The starting design was a 123-residue nanobody directed at a Microthrix plasmid stabilization system protein, possibly a single domain of it. Its three binding loops (CDRs) lay across a site formed mainly by helices and a strand. Each effect below came from comparing predicted interfaces, so structures and outcomes alike were computed, not measured.

Target: MNGLTVSGRRLRSEFHPSAEDDLTEAWSWYEEQQPGLGDRFLDAVRAALDNVAQWPNSGTSAIEDPDGGIVERRVATWTFPYAIRYRTIGESIVVMAIYHQRRHPDFGTDRTP

Starting design: QVQLQESGGGLVQAGGSLRLSCTTSGLTKSYFGLSWFRQAPGEEREFVGAINLLTDTTDYADSVKGRFTISRDNAKNTFYLQMNSLKTEDTAVYYCAASRRVTVTSVSDVDYWGQGTQVTVSS

Predicted structure:
Amino acid sequence: MNGLTVSGRRLRSEFHPSAEDDLTEAWSWYEEQQPGLGDRFLDAVRAALDNVAQWPNSGTSAIEDPDGGIVERRVATWTFPYAIRYRTIGESIVVMAIYHQRRHPDFGTDRTP
Amino acid sequence: QVQLQESGGGLVQAGGSLRLSCTTSGLTKSYFGLSWFRQAPGEEREFVGAINLLTDTTDYADSVKGRFTISRDNAKNTFYLQMNSLKTEDTAVYYCAASRRVTVTSVSDVDYWGQGTQVTVSS
Repeated sequence: MNGLTVSGRRLRSEFHPSAEDDLTEAWSWYEEQQPGLGDRFLDAVRAALDNVAQWPNSGTSAIEDPDGGIVERRVATWTFPYAIRYRTIGESIVVMAIYHQRRHPDFGTDRTP
Repeated sequence: QVQLQESGGGLVQAGGSLRLSCTTSGLTKSYFGLSWFRQAPGEEREFVGAINLLTDTTDYADSVKGRFTISRDNAKNTFYLQMNSLKTEDTAVYYCAASRRVTVTSVSDVDYWGQGTQVTVSS
């Protein structure tokens, strides 16, 4: 052990119902562009979520409460122009939105777990 | 077309174990939920457990937590329900199910059903 301690814990991942809709809409759009592109998009989402489950604090602050506490974080998908916004609640990650990075920053901010 | 076929049901004594299999075909990556439901005679079909295929997260009904485990073998297009410490209350027809939803907790979330396999737990 070189002084780095890893807990080895992965958090569970859960989805807000509207984030499930986001996923389906993005998949459908990419499939319309090119068959199989939606599946590659899903692989990028899976990779990002796997990283967040292992390292939940790796995302950048996306939503803060009035006291400056971080409510939601975001991560970018690899190779696709999409971001995933999520909360950490207990030992779970809750995916709140999956959205194209050019969308308005308030997209899906009214969703509650 | 999505098709699901259960197998592995049968008669088992209370306290015993049984593993159900569900062979799938026609599932594209847009199907995010595989699940097990069960139905006892005269009862409504009830949720047993599910696996989220995007993140491999599993969830279970309270009545089976700690006793039942879902797993999958992608090379065989099969997912499983391992049932341990079986009780007579677990007697039911078990159905596998597929869904475009990531989170599956009720029959309204299900898009496709298998034919069902009978599990009978004797005392």

Residues are numbered sequentially along each chain, not by an antibody scheme. In CDR1, Lys29 paired with target Asp43, Ser30 rested on target Trp27, and Phe32 touched target Leu23 and Leu42. CDR2 ran along target Arg12 and Ser13 and placed Leu54 against target Phe15 and Leu49. CDR3 gathered around target Glu20.

## Trial 1: R101M

Binder Arg101, in CDR3, formed salt bridges with target Glu20 and Asp21 and a hydrogen bond to the backbone of target Pro17. With R101M adopted, the binder was predicted to bind far more loosely, and the starting design remained the running best. The variant could not be placed reliably on the target. Methionine is long but uncharged and lacks a hydrogen-bond donor, so it probably left this acidic patch without a partner.

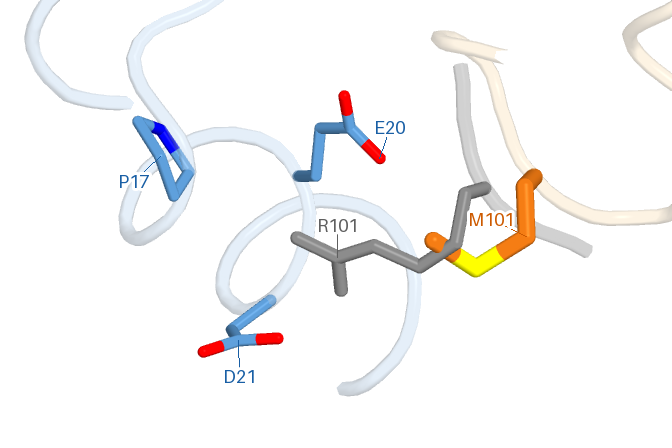
R101M near target Pro17, Glu20 and Asp21, with the old side chain gray, the new one orange and target residues blue. Only one of the repeated predictions is pictured each time, with dashes for its possible hydrogen bonds; some don't hold up in repeat predictions, and the text doesn't count them.

## Trial 2: F32Y and T57N

Binder Phe32 touched target Leu23 and Leu42, while Thr57 lay against target Arg12. The predicted effect of F32Y with T57N on affinity was beneficial, and both were carried forward in the running best. Tyr32 kept both leucine contacts, and Asn57 added a hydrogen bond to the backbone of target Ser13. Elsewhere, binder Thr28 reached target Trp27 and Lys29 gained a backbone hydrogen bond to target Asp39, while Thr55 and Thr103 each lost a contact. An amide suits an exposed strand backbone, but neither substitution could be credited alone.

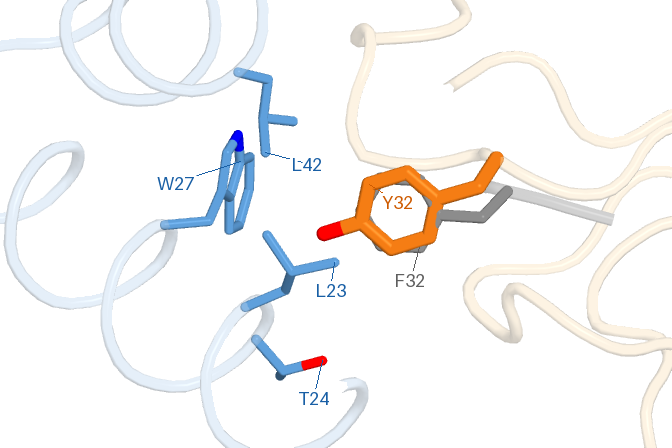
F32Y with target Leu23, Thr24, Trp27 and Leu42.

## Trial 3: T55H and R101W

Binder Thr55 touched target Ser13, and Arg101 paired with target Glu20. Should the binder carry T55H and R101W, its affinity was expected to fall sharply, so neither was kept. No dependable binding arrangement emerged. A bulky, uncharged indole may suit the acidic patch poorly, though the histidine could also have contributed.

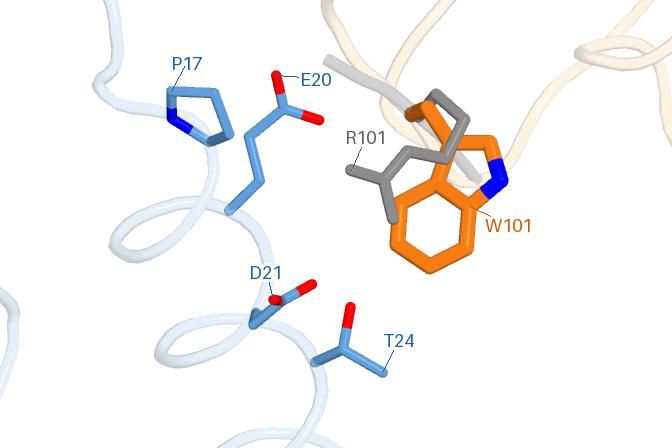
R101W, overlaid on the earlier pose, with target Pro17, Glu20, Asp21 and Thr24.

## Trial 4: L54G

Binder Leu54, in CDR2, rested against target Phe15. Once L54G was introduced, modelled binding became much looser, and the running best stood. The variant's position on the target was uncertain. Removing the side chain probably left a hydrophobic hollow empty and made the loop more flexible.

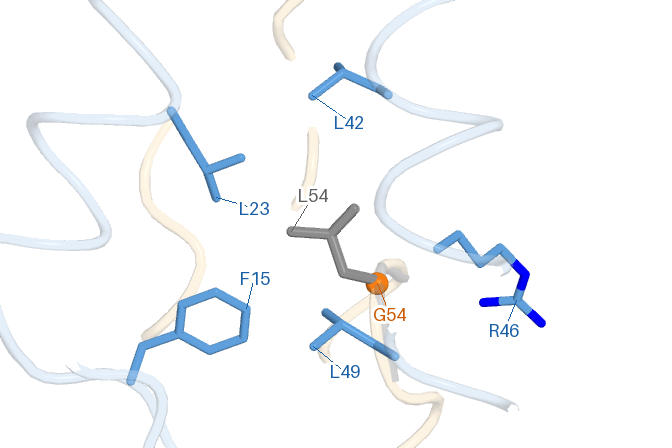
L54G, overlaid on the earlier pose, with target Phe15, Leu23, Leu42, Arg46 and Leu49.

## Trial 5: Y32I and L54F

Binder Tyr32 covered target Leu23 and Leu42, and Leu54 met target Phe15. The computed effect of Y32I with L54F on affinity was strongly detrimental, and both were dropped. Ile32 only grazed target Leu23, whereas Phe54 touched target Phe15, Leu23, Leu42, Val45, Arg46 and Leu49. The phenyl ring may have crowded the hollow, or isoleucine may have lacked the reach of tyrosine. The trial could not separate these explanations.

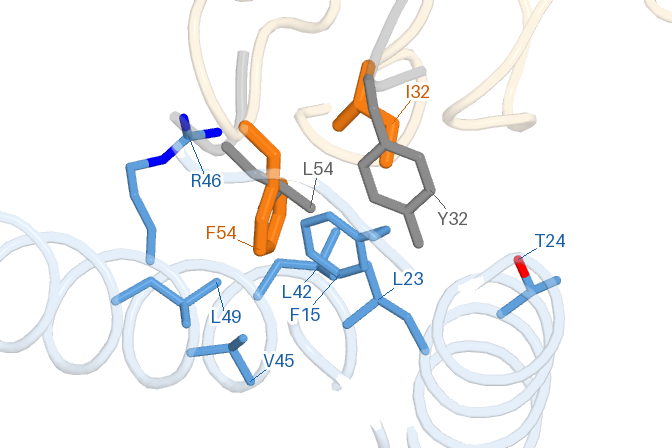
L54F and Y32I with target Phe15, Leu23, Leu42, Val45, Arg46 and Leu49.

## Trial 6: K29N and L53Y

Binder Lys29 formed a salt bridge with target Asp43 and a backbone hydrogen bond to target Asp39, while the backbone of Leu53 bonded to target Arg46. With K29N and L53Y, affinity was predicted to fall, leaving the running best unchanged. Tyr53 kept its bond, but Asn29 merely brushed target Asp39. Binder Tyr31 took up contacts with both aspartates as Thr28 and Ser30 left target Trp27. Losing the positive charge plausibly unsettled CDR1, although L53Y was not tested alone.

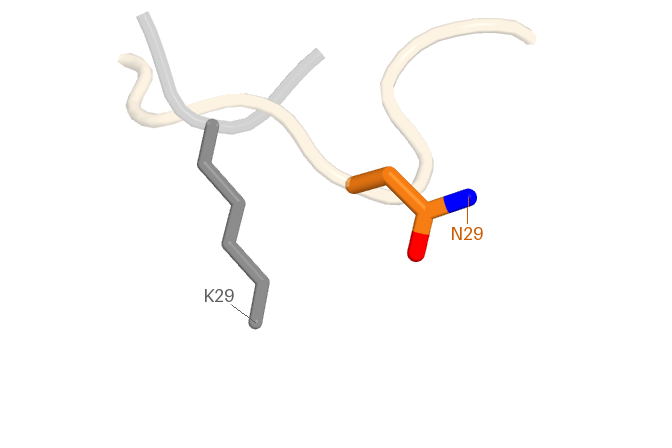
K29N, with the old binder overlaid on the new pose and no target residue near enough to draw.

## Trial 7: T55S

Binder Thr55 lay against target Ser13. After T55S, the binder was predicted to bind about as before, and threonine was retained. Ser55 made only faint contact with that serine, while binder Tyr32 gained a hydrogen bond to target Thr24. The threonine methyl group apparently contributed little.

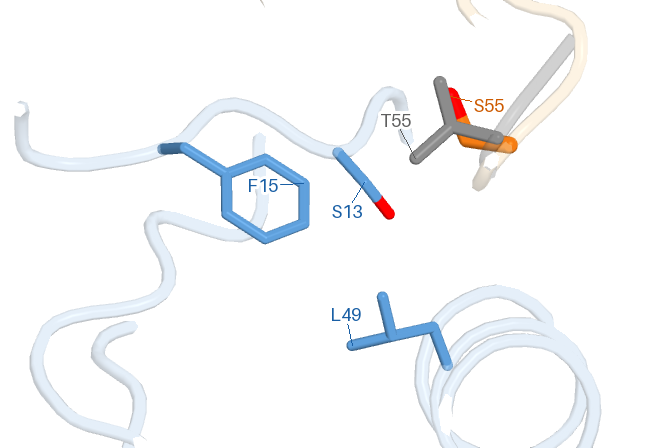
T55S with target Ser13, Phe15 and Leu49.

## Trial 8: R101H

In the running best, binder Arg101 formed a salt bridge with target Glu20. Essentially no effect on affinity was expected from R101H, and arginine stayed. His101 formed a hydrogen bond to the same glutamate. Set beside the methionine result, this suggested that a suitably placed polar partner mattered more than a full positive charge.

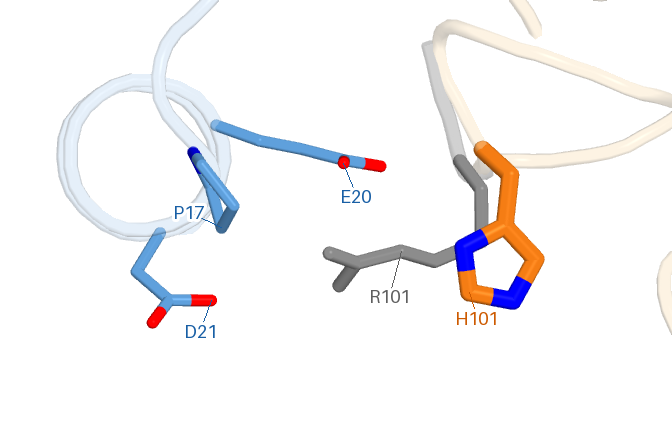
R101H with target Pro17, Glu20 and Asp21.

## Trial 9: S30T

Binder Ser30, in CDR1, rested on target Trp27. Should the binder carry S30T, its computed affinity would fall, so serine was kept. Thr30 still touched the tryptophan, but neighbouring Lys29 lost its backbone hydrogen bond to target Asp39. Even one added methyl group may have nudged the loop out of position.

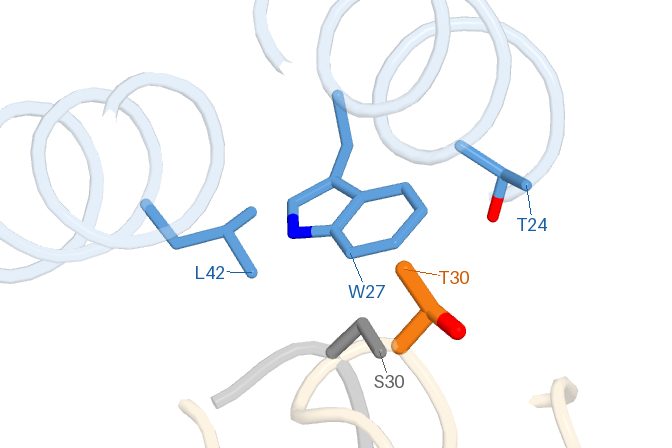
S30T with target Thr24, Trp27 and Leu42.

## Trial 10: L54W

Binder Leu54 sat against target Phe15. With L54W in place, predicted binding was far looser, and the substitution was discarded. No well-defined complex was obtained. Tryptophan is hydrophobic but was probably too large for the space that leucine occupied.

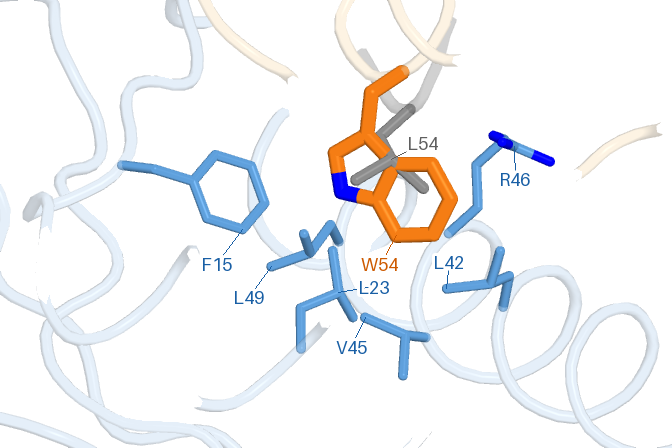
L54W with target Phe15, Leu23, Leu42, Val45, Arg46 and Leu49.

## Trial 11: L54E and D56Y

Binder Leu54 contacted target Phe15, whereas Asp56 had no consistent target contact. The modelled effect of L54E with D56Y on affinity was severely detrimental, and neither was adopted. The variant found no reliable position. Burying a carboxylate among hydrophobic side chains is costly, which made glutamate the likelier cause, though the tyrosine's share was unknown.

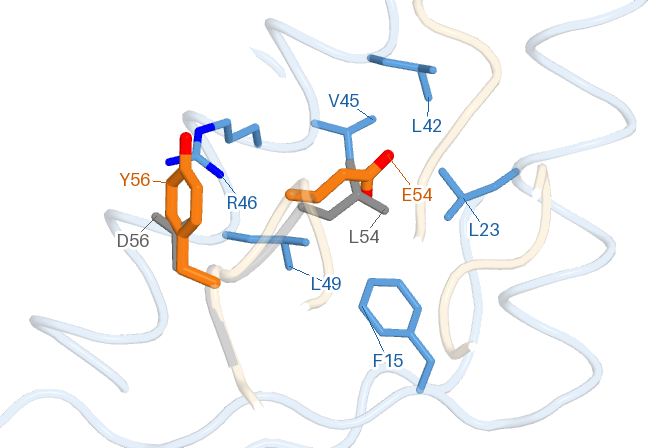
L54E and D56Y, overlaid on the earlier pose, with target Phe15, Leu23, Leu42, Val45, Arg46 and Leu49.

## Trial 12: S30W

Binder Ser30 lay against target Trp27. With S30W, affinity was expected to fall, and the running best was unchanged. Trp30 contacted target Leu42 instead. Binder Thr28 left target Trp27, and Lys29 lost its salt bridge to target Asp43. The large ring probably rearranged CDR1, at a cost that new contacts from binder Tyr31, Thr55 and Arg101 did not offset.

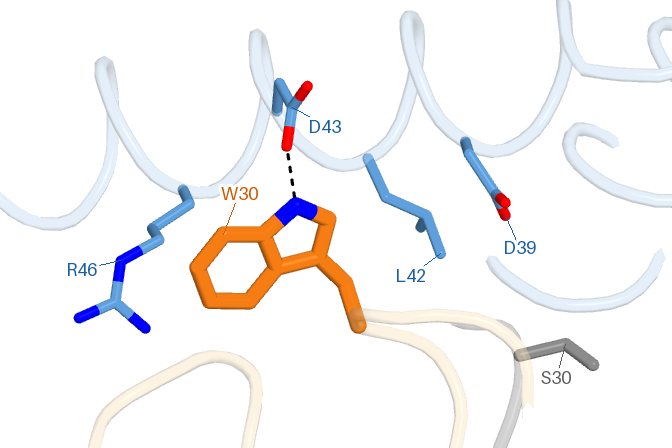
S30W, with the old binder overlaid on the new pose, beside target Asp39, Leu42, Asp43 and Arg46.

## Trial 13: L54Y

Binder Leu54 was in contact with target Phe15. Once L54Y was made, the binder was computed to bind much more loosely, so leucine remained. Tyr54 held no lasting target contact, and binder Thr28 and Lys29 also lost interactions. As with tryptophan, an aromatic ring seemed to fit poorly, here with the added burden of burying a hydroxyl.

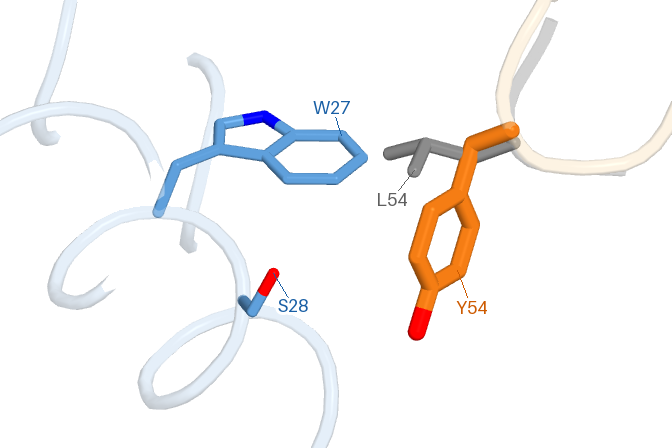
L54Y, with the old binder overlaid on the new pose, beside target Trp27 and Ser28.

## Trial 14: K29I

Binder Lys29 engaged target Asp39 and Asp43. The predicted effect of K29I on affinity was detrimental, and lysine was retained. Ile29 made no stable target contact, and the binder shifted. As in trial 6, binder Tyr31 moved onto the aspartates, Thr28 and Ser30 left target Trp27, and Tyr32 left target Leu42. The recurrence suggested that lysine held CDR1 in register through its charge and reach.

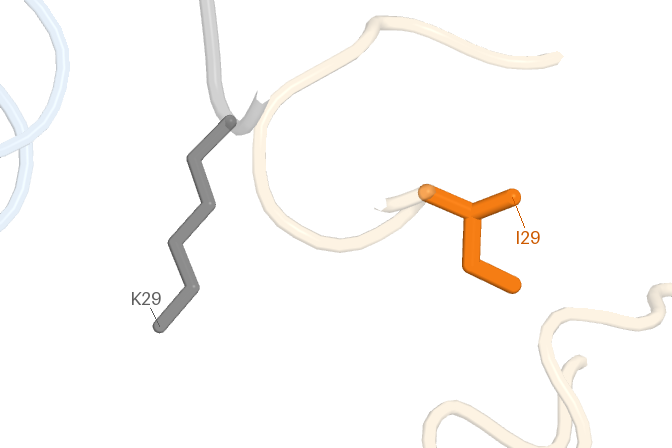
K29I, with the old binder overlaid on the new pose and no target residue within drawing range.

## Trial 15: S30D

Binder Ser30 touched the side of the site at target Trp27. Should the binder carry S30D, its affinity was predicted to drop steeply, so the substitution was not kept. Asp30 preserved that contact, but binder Lys29 lost its backbone bond to target Asp39. S30T had caused the same loss, so the contacts did not explain the larger penalty. A negative charge near an already acidic surface may have added to it.

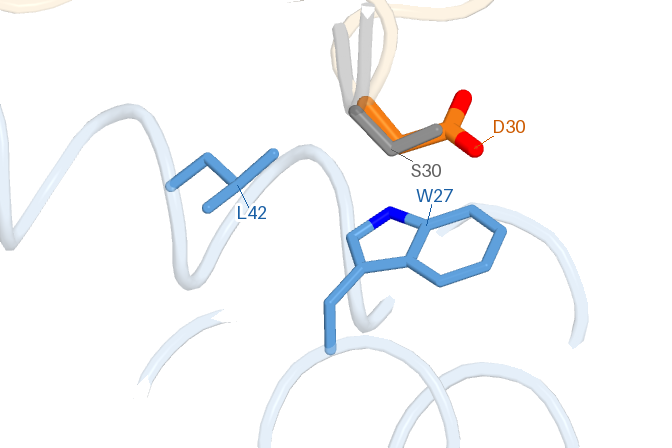
S30D with target Trp27 and Leu42.

## Trial 16: D56L

Binder Asp56, in CDR2, had no persistent target contact. With D56L adopted, modelled binding stayed about the same, and the running best kept aspartate. Leu56 skimmed target Arg10, and binder Thr55 picked up target Phe15. This position probably lay too near the rim for a hydrophobic side chain to help.

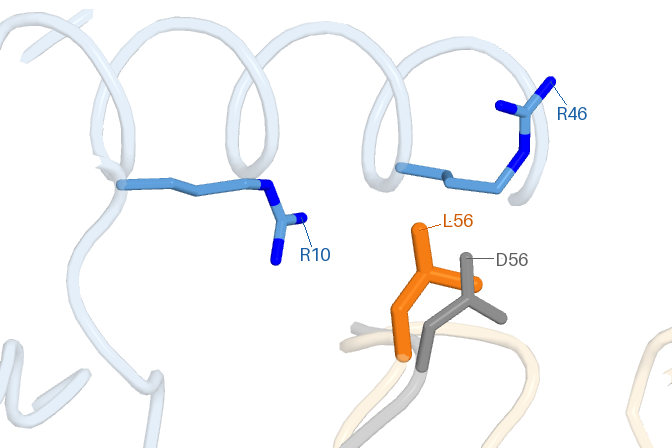
D56L with target Arg10 and Arg46.

## Trial 17: V102L

Binder Val102, in CDR3, touched target Phe15 and Glu20 and bonded to the latter through its backbone. The expected effect of V102L on affinity was beneficial, and the variant became the running best. Leu102 kept these interactions and also reached target Leu23, while binder Leu54 gained contact with target Val45. The longer side chain probably filled spare hydrophobic space without disturbing the backbone bond.

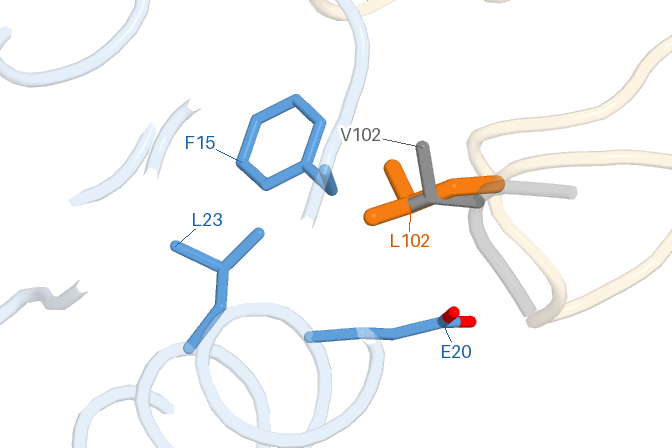
V102L with target Phe15, Glu20 and Leu23.

## Trial 18: L53Q and T55S

Binder Leu53 bonded through its backbone to target Arg46, and Thr55 touched target Ser13. With L53Q and T55S, computed affinity fell, and neither was carried forward. Gln53 kept the backbone bond, while Ser55 only brushed target Arg10, Ser13 and Arg46. T55S alone had been neutral in an earlier background, which pointed tentatively to glutamine, but the contacts offered no clear cause.

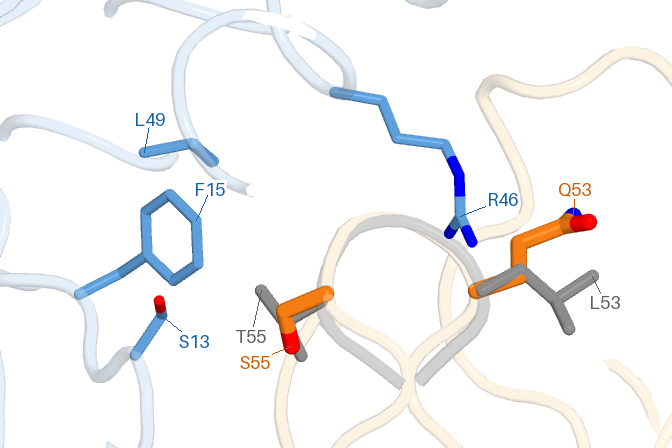
T55S and L53Q with target Ser13, Phe15, Arg46 and Leu49.

## The final design

The best design overall came from trial 17 and carried F32Y, T57N and V102L. Its interface was modelled with confidence, and it was predicted to bind far better than the starting design.

Final design: QVQLQESGGGLVQAGGSLRLSCTTSGLTKSYYGLSWFRQAPGEEREFVGAINLLTDNTDYADSVKGRFTISRDNAKNTFYLQMNSLKTEDTAVYYCAASRRLTVTSVSDVDYWGQGTQVTVSS

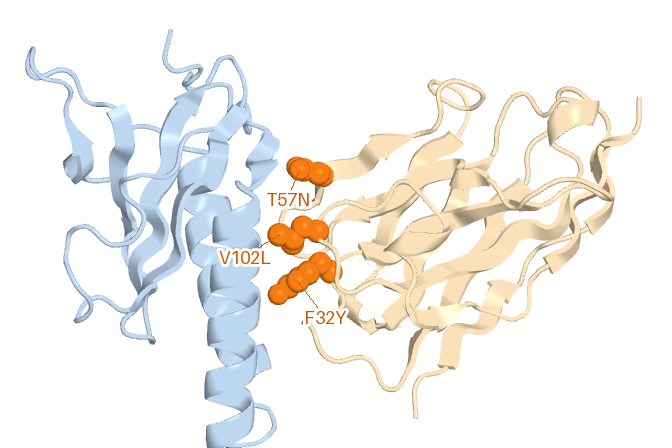
The final complex, with the target pale blue, the binder pale orange and the side chains that differ from the start as orange spheres.

## What the predictions favored

The predictions favored medium-sized aliphatic side chains on the hydrophobic patch around target Phe15, Leu23, Val45 and Leu49. Leucine at binder position 54 outperformed every replacement tried, and leucine at 102 improved on valine. Aromatic Tyr32 covered target Leu23 and Leu42 alongside them.

Around this centre, the predictions favored lysine at binder position 29 for target Asp39 and Asp43, a small serine at 30 against target Trp27, and arginine or histidine at 101 for target Glu20. Binder Asn57 and Thr58 hydrogen-bonded along the target strand. Positions 55 and 56 tolerated serine and leucine respectively, although Asp56 paired with target Arg46 in the final model.

The predictions disfavored emptying, enlarging or charging binder position 54, removing the charge at 29, adding bulk or an acid at 30, and leaving target Glu20 without a polar partner at 101.